# Side-chain edits in a minibinder against a bacterial amidase

The starting design was a 63-residue minibinder that rested a set of strands and a loop against a bacterial N-acetylmuramoyl-L-alanine amidase.

Target sequence: MPPPLPRIIDHPSPSHDARPTDAGVDMVILHYTGMPTGEAALTRLCDPSAKVSAHYLIEEDGRLFRLVDEDRRAWHAGVSRWQDCDNCNHVSIGIELVNPGHEFGYRPFPSPQIDTVLALLSDIQGRWSVPASRFVGHSDVAPARKADPGPLFPWDRLARHGFGLWSARDGADPTPLARTGDRGAQVAAMQERLGALGYGLKPSGLYDHETEAVVRAFQMHWRPNSVTGVFDRGSGIILKDVLDRAQVRGGTGQF

Starting binder sequence: MSNVVERYKKGDRYFLLLKDTGAESENDELKEPLYTFYDGKKMYPLTEEEAEEIKKLLEELNK

A model of the two together, with the target as the first chain:
């Protein structure tokens, strides 16, 4: 059972516009703020000159702020791609978790904060039908540019409540299968699998810096104990299992 | 990648020079970068010239 939803603190941002389609919301993107404090983050997300916003901000103590109505487009994903979606702002709800990030001291997400995430996602699913494969991090939809919410974000806990995909398979085998500079059919096959999950990665057969960034994003989300950017046997086991679960749960692609 | 160009910390207070190129907003109105100074309490929009002056000041304070 998810925790009860805390009182929503309205803190309106002027930074939003119309969603360009009537399709509604079918994606949730988790972020960390990467600012020294939640107050600094709120100030920036509500500053019209910054041209950045999100739908919600969640403080470390679990307080829940609503900045942009869900039927409006917030400006949080930027240049992005996930599955068949370019510009993920169009179809997503952006949730900012207060956390200093790499710039100011990345740290674990406190339990009250994650309790509020779970409550909010349950509330969102009462209004929208977000597929499990579309609960993702900013790093998933923009892996070359972003690292949030990072490897300390508890994706496994979200998945236990139905908010995302997760593999319980043992991903610890560090035996390298491919790394930056490698090329060939095996690299193309690995790239194709990452693309099938949702990453904007073409199966070029060259393990370039874009491929390394996608592998890091994948590892941060589904194999966070060791984020190396090297596609290892453990990563392959996890990727296959997540893909199998995505096809069973959502029927992505094929039909 | 929080778009921080330069920072200075005094005690528990941060002073930040921020840059936004529109990558997050995808708003075509951003024909050139936006610069913002955060003084630990408020955000102040800057011209490019002001941003360069602030950058130099913060770099000097970090010596």
């Amino acid at each position: 059972m998810p925790p009860p939803l805390p009182r929503i603190i309205d803190h309106p941002s002027p930074s939003h516009d119309a969603r360009p389609t009537d399709a509604g919301v079918d994606m949730v993107i988790l972020h960390y703020t990467g600012m020294p404090t939640g107050e600094a983050a709120l100030t920036r997300l509500c500053d019209p000159s910054a041209k950045v916003s999100a739908h919600y901000l969640i403080e470390e103590d679990g307080r829940l702020f609503r900045l942009v109505d869900e039927d409006r487009r917030a400006w949080h994903a930027g240049v992005s791609r996930w599955q068949d979606c370019d510009n993920c702002n169009h179809v997503s709800i952006g949730i900012e978790l207060v956390n200093p990030g790499h710039e100011f001291g990345y740290r674990p997400f406190p339990s009250p904060q994650i309790d509020t995430v779970l409550a909010l996602l349950s509330d969102i699913q009462g209004r929208w039908s977000v597929p499990a494969s579309r609960f993702v991090g900013h790093s998933d939809v923009a892996p070359a540019r972003k690292a949030d919410p990072g490897p300390l974000f508890p994706w496994d806990r979200l998945a236990r409540h139905g908010f995302g995909l997760w593999s319980a398979r043992d991903g610890a085998d560090p035996t390298p299968l491919a790394r930056t500079g490698d090329r060939g059919a095996q690299v193309a096959a690995m790239q194709e699998r990452l693309g099938a999950l949702g990453y904007g990665l073409k199966p070029s057969g060259l393990y370039d810096h874009e491929t390394e960034a996608v592998v890091r994003a994948f590892q941060m989300h589904w194999r966070p104990n060791s984020v190396t950017g090297v596609f290892d046997r453990g990563s392959g086991i996890i990727l296959k299992d997540v893909l199998d679960r995505a096809q069973v749960r959502g029927g992505t692609g094929q039909f | 990648m929080s778009n921080v160009v330069e920072r200075y910390k005094k005690g528990d207070r941060y002073f930040l020079l921020l840059k936004d190129t529109g990558a997050e907003s995808e708003n075509d109105e951003l024909k050139e970068p936006l610069y913002t100074f955060y003084d630990g309490k408020k955000m102040y929009p800057l011209t490019e010239e002001e941003a360069e002056e602030i950058k130099k000041l913060l770099e000097e304070l970090n010596k």

Every structure and binding effect described here was predicted by computation, not measured.

Binder residues V4, R7, Y14 and L16 gathered around target F104, with Y14 and L16 also touching target P36. Binder L18, Y38 and M43 covered the target helix carrying A40, T43 and R44, and binder L34 lay against target K51. In the binder loop, A23 made a backbone hydrogen bond with target V79, E24 formed salt bridges with target R145 and K146, and S25 met target W75.

Each trial made one edit to the baseline, meaning the best design up to that point.

## Trial 1: Y14→F

The Y14→F variant was predicted to bind about as tightly as the starting design. On the binder's second strand, either ring lay against target P36 and F104, which suggests that the tyrosine hydroxyl contributed little. The baseline kept Y14.

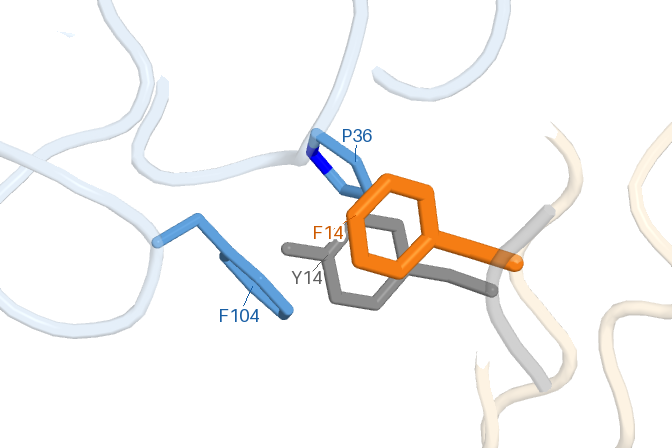
Binder Y14→F beside target P36 and F104, with the old side chain in gray, the new one in orange and target residues in blue. The close-ups each come from a single predicted structure, whose polar contacts are dashed; the text follows the consensus of the predictions, so the two can differ.

## Trial 2: L18→F

The next edit was L18→F, and the computed outcome was a large improvement. Leucine, also on the second strand, had touched only target R44, whereas phenylalanine reached M35 as well. A broad aromatic face suits both a methionine and the long side chain of an arginine, so it probably filled this space better.

The loop contacts shifted too. Binder E26 settled against target V52 and H76 and made a backbone hydrogen bond with G78, while binder A23 lost its bond to target V79. Some of the gain may have come from that rearrangement. F18 was carried forward.

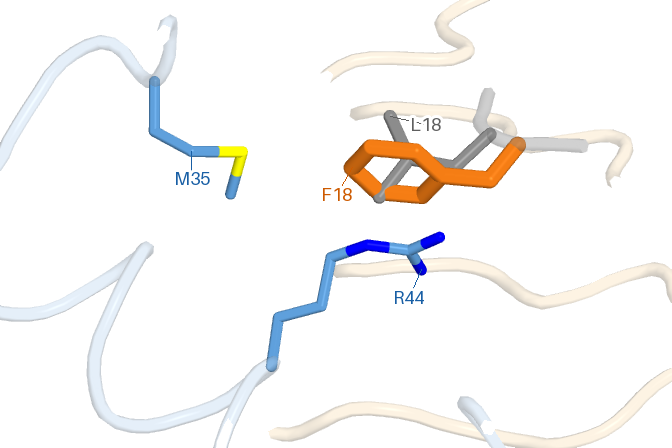
Binder L18→F with target M35 and R44.

## Trial 3: A23→E

The A23→E variant was expected to bind about as well as the baseline. This loop alanine had been hydrogen-bonding to target R145 through its backbone, while glutamate only grazed target V79 and R145. The added negative charge formed no salt bridge despite the nearby arginine, and A23 stayed.

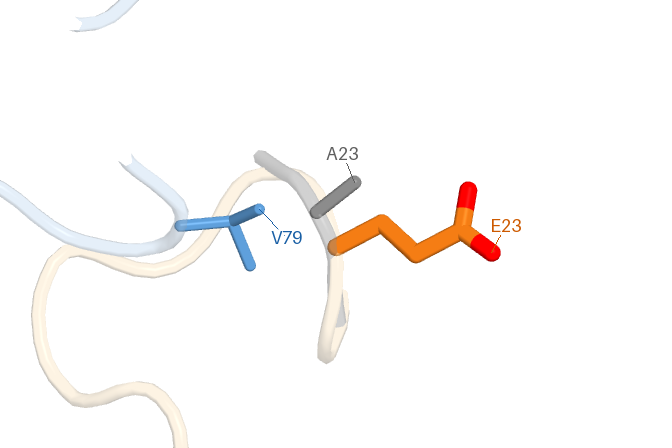
Binder A23→E with target V79.

## Trial 4: M43→L

With M43→L, predicted affinity was neither clearly raised nor lowered. Methionine on the fourth strand had stretched across target T43, R44 and D47, whereas leucine touched D47 and A50. One hydrophobic footprint apparently served about as well as the other. The baseline retained M43.

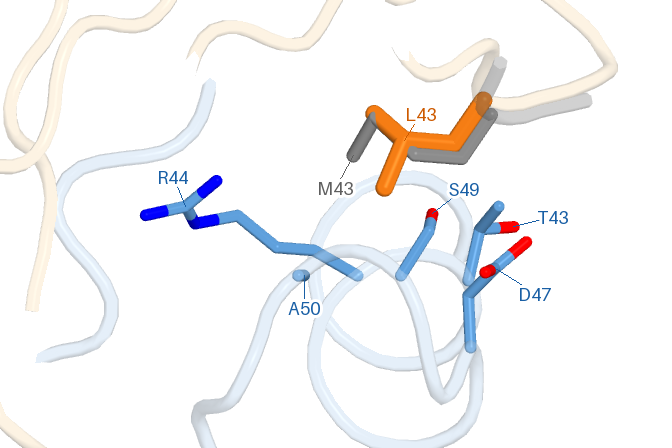
Binder M43→L with target T43, R44, D47, S49 and A50.

## Trial 5: P45→H

Taken on its own, P45→H appeared to disfavor binding in the model. Both residues sat against target S49, so the contacts did not explain the decline. Proline's restricted backbone may have helped shape the fourth strand, and it was kept.

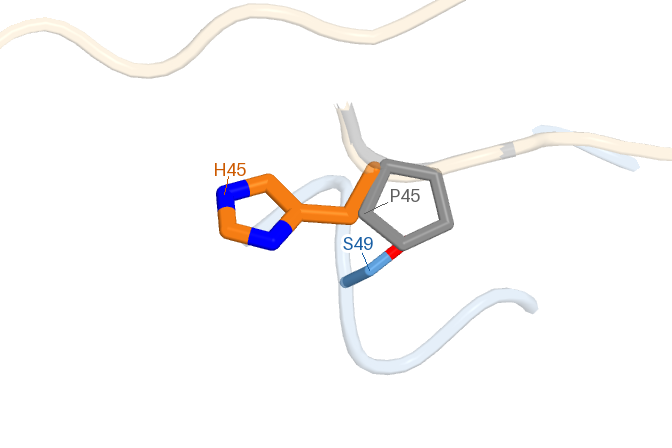
Binder P45→H with target S49.

## Trial 6: F18→M

The modelled complex with the F18→M variant was far weaker than the baseline's. Methionine still reached target M35 and R44, but binder E26 lost a salt bridge with target R145. Touching the same neighbors was evidently not enough: a flexible chain may have supported this pose less well than a rigid, flat ring. F18 remained.

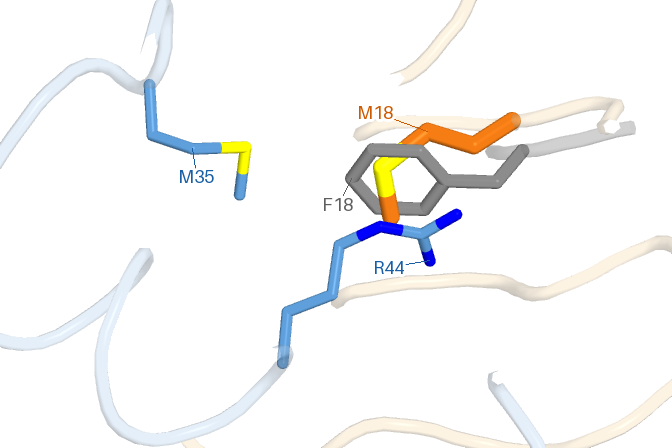
Binder F18→M with target M35 and R44.

## Trial 7: N27→Y

The binder next received N27→Y, and predicted binding improved. The loop asparagine had touched target W75 alone, while tyrosine lay against both W75 and K51. An aromatic ring can pack against tryptophan and the hydrocarbon part of lysine, a plausible source of the gain.

Elsewhere, binder A23 met target V79, binder E26 added a backbone hydrogen bond with target H76, and binder E29 no longer sat close to the like charge of target D17. Y27 joined the baseline.

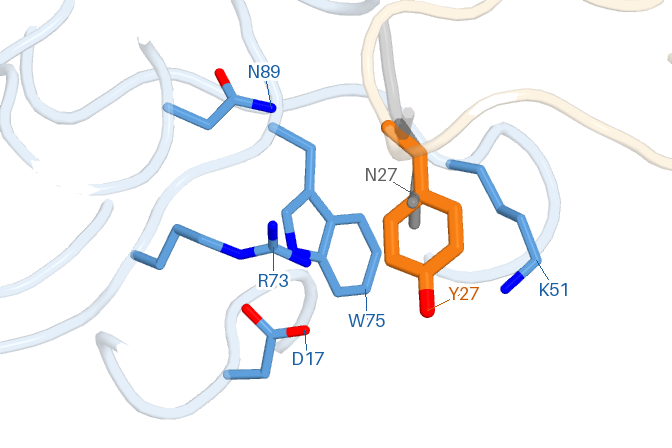
Binder N27→Y with target D17, K51, R73, W75 and N89.

## Trial 8: L34→Y

The L34→Y variant was predicted to bind worse. Leucine on the third strand had fitted against target A50 and K51. Tyrosine kept K51 but traded A50 for S49, hydrogen-bonding to that residue's backbone. Meanwhile, binder Y27 lost its own contact with target K51. The larger side chain may have disturbed the packing around this lysine by more than a hydrogen bond could repay. L34 stayed.

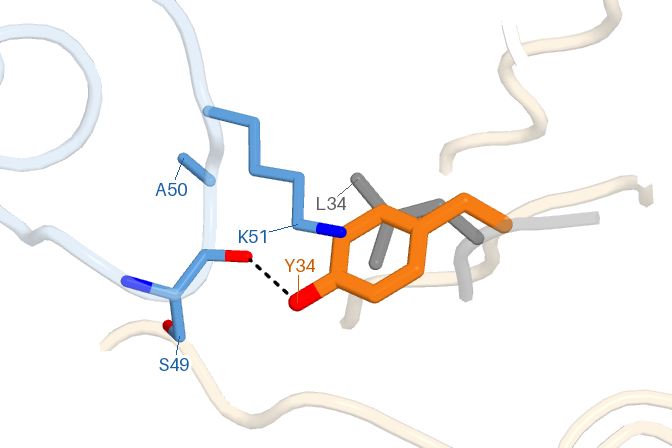
Binder L34→Y with target S49, A50 and K51.

## Trial 9: M1→H

With M1→H, computed affinity fell far below the baseline's. The binder's N-terminal methionine had nestled among target T33, M35, A41, L45 and V52, a largely hydrophobic group that would probably suit a polar histidine poorly. The variant could not be placed reliably on the target, so its contacts were unknown. M1 was retained.

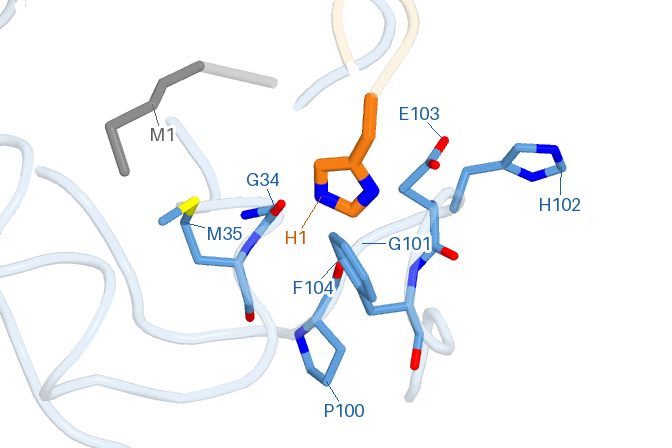
Binder M1→H, laid onto the baseline's pose, with target G34, M35 and P100 through F104.

## Trial 10: F18→I

By itself, F18→I appeared to weaken modelled binding. Isoleucine kept the contact with target R44 but lost M35, probably because its short, branched side chain could not span both. Leucine, methionine and isoleucine had now all ranked below phenylalanine, pointing to a need for the ring's shape as well as hydrophobicity. The baseline kept F18.

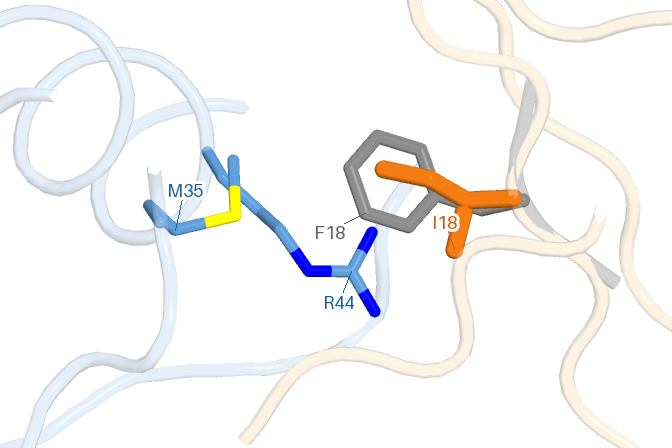
Binder F18→I with target M35 and R44.

## Trial 11: E26→D

The predicted complex with the E26→D variant was about as tight as the baseline's. Aspartate preserved this loop position's packing against target V52 and H76, its backbone hydrogen bonds to H76, G78 and N89, and its salt bridge with R145. The shorter acid gave up a hydrogen bond to target H138 and a salt bridge with K146, which suggests those two were dispensable here. E26 stayed.

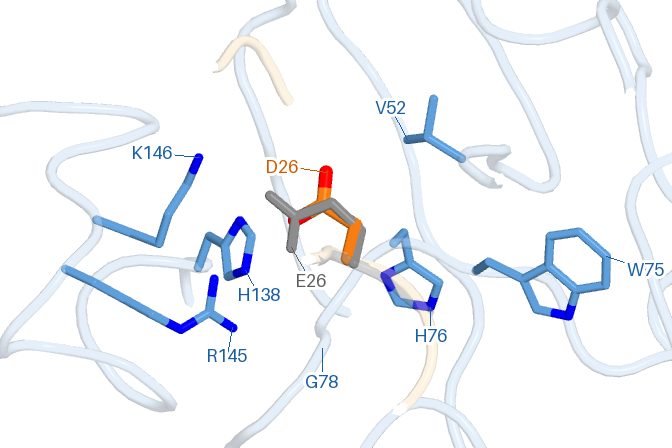
Binder E26→D with target V52, W75, H76, G78, H138, R145 and K146.

## Trial 12: D20→G

The edit D20→G brought a decline in computed binding. Aspartate on the second strand had formed a salt bridge with target R44, while glycine made no lasting contact with the target. The missing charge pair was the simplest explanation, though glycine may also have loosened the strand. D20 was kept.

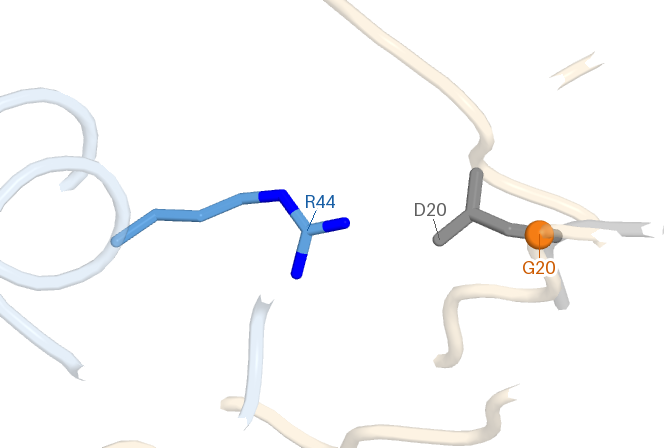
Binder D20→G with target R44.

## Trial 13: G22→P

The G22→P variant was expected to bind better than the baseline. Glycine had made no consistent target contact and proline only brushed target V79, so direct packing explained little. Proline may instead have stiffened the loop in a useful shape.

Nearby contacts did change. Binder E24 took over from A23 in making a backbone hydrogen bond to target R145, and binder D28 met target N87. On the other hand, binder A23 left target V79, binder E26 lost its backbone bond with target H76, and binder E29 again approached target D17. P22 was carried forward.

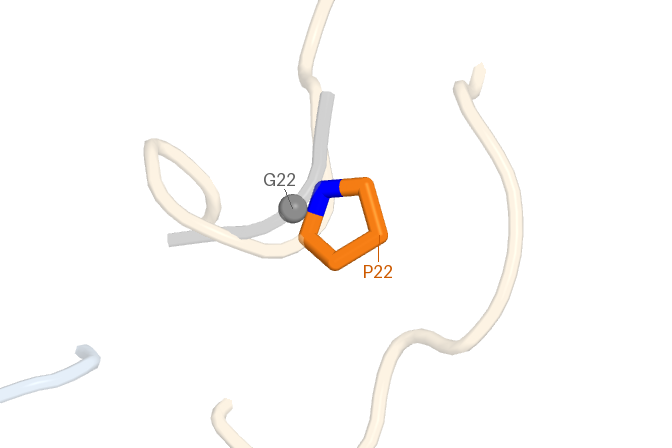
Binder G22→P, with no target residue near enough to be drawn.

## Trial 14: L16→Y

Relative to the baseline, L16→Y lowered predicted affinity. Both side chains reached from the second strand to target M35, P36 and F104, but with tyrosine, binder R7 lost its hydrogen bond to the backbone of target E103. The extra bulk may have crowded a patch that leucine already filled well. L16 remained.

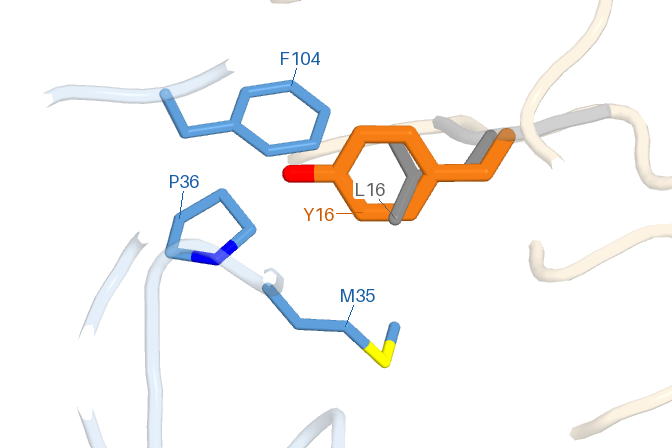
Binder L16→Y with target M35, P36 and F104.

## Trial 15: E29→Y

Taken alone, E29→Y appeared neutral for computed binding. The loop glutamate had formed a salt bridge with target R73 while sitting near the negative charge of target D17. Tyrosine simply rested against R73. Removing an attraction and a repulsion together may have evened out, and E29 stayed.

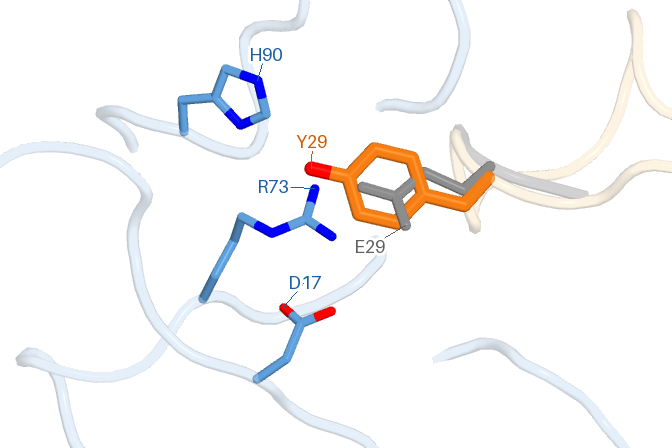
Binder E29→Y with target D17, R73 and H90.

## Trial 16: Y38→P

The Y38→P variant was predicted to bind far less tightly than the baseline. Tyrosine on the third strand had covered target A40 and T43, and the variant gave no trustworthy pose for comparison. Proline lacks both the aromatic ring and the backbone NH used in strand pairing, so it may have damaged the binder's sheet as well as the contact. Y38 was kept.

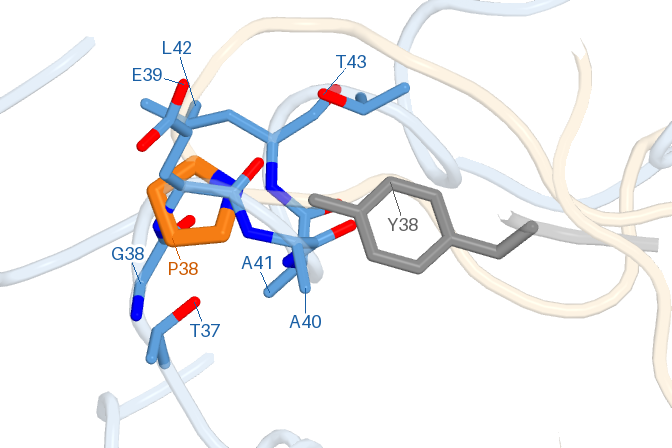
Binder Y38→P, laid onto the baseline's pose, with target T37 through T43.

## The final design and what the target wants

The best design carried L18→F, G22→P and N27→Y. Its predicted binding was far better than the starting design's, and its interface was modelled with confidence.

Final binder sequence: MSNVVERYKKGDRYFLLFKDTPAESEYDELKEPLYTFYDGKKMYPLTEEEAEEIKKLLEELNK

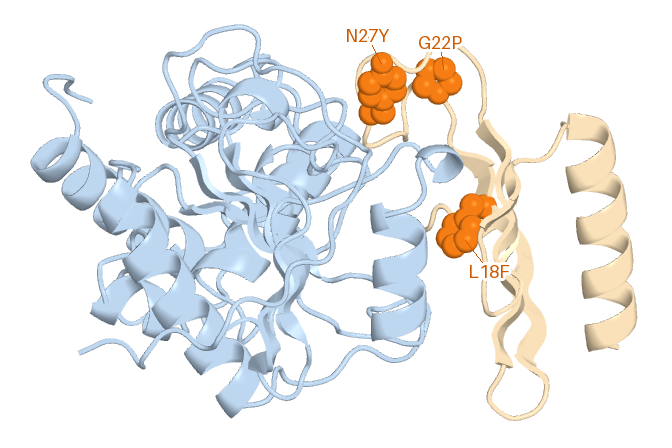
The final complex, with the target in pale blue, the binder in pale orange and the side chains that differ from the start as orange spheres.

Along the binder's strands, the predictions favored closely fitted hydrophobic side chains: phenylalanine at 18 against target M35 and R44, leucine at 16 against target M35, P36 and F104, and leucine at 34 against target A50 and K51. They also favored keeping binder D20 paired with target R44, binder Y38 over target A40 and T43, and binder P45 beside target S49. Methionine was strongly preferred to histidine at binder position 1, although it was not among the final design's contacts, leaving its role uncertain.

In the binder loop, the predictions favored proline at 22 and tyrosine at 27, the latter against target K51 and W75. Binder position 26 held a broad network involving target H76, G78, N89 and R145, and either acid served there. Binder positions 14, 23, 29 and 43 each tolerated the one alternative tried.

The edits to avoid, by these predictions, were nonaromatic replacements at binder position 18, the bulkier tyrosine at 16 or 34, glycine at 20, proline at 38, and histidine at 1 or 45. Larger rings helped where they extended a contact to an additional target residue, but not where they added no partners overall and cost a neighboring side chain its hold.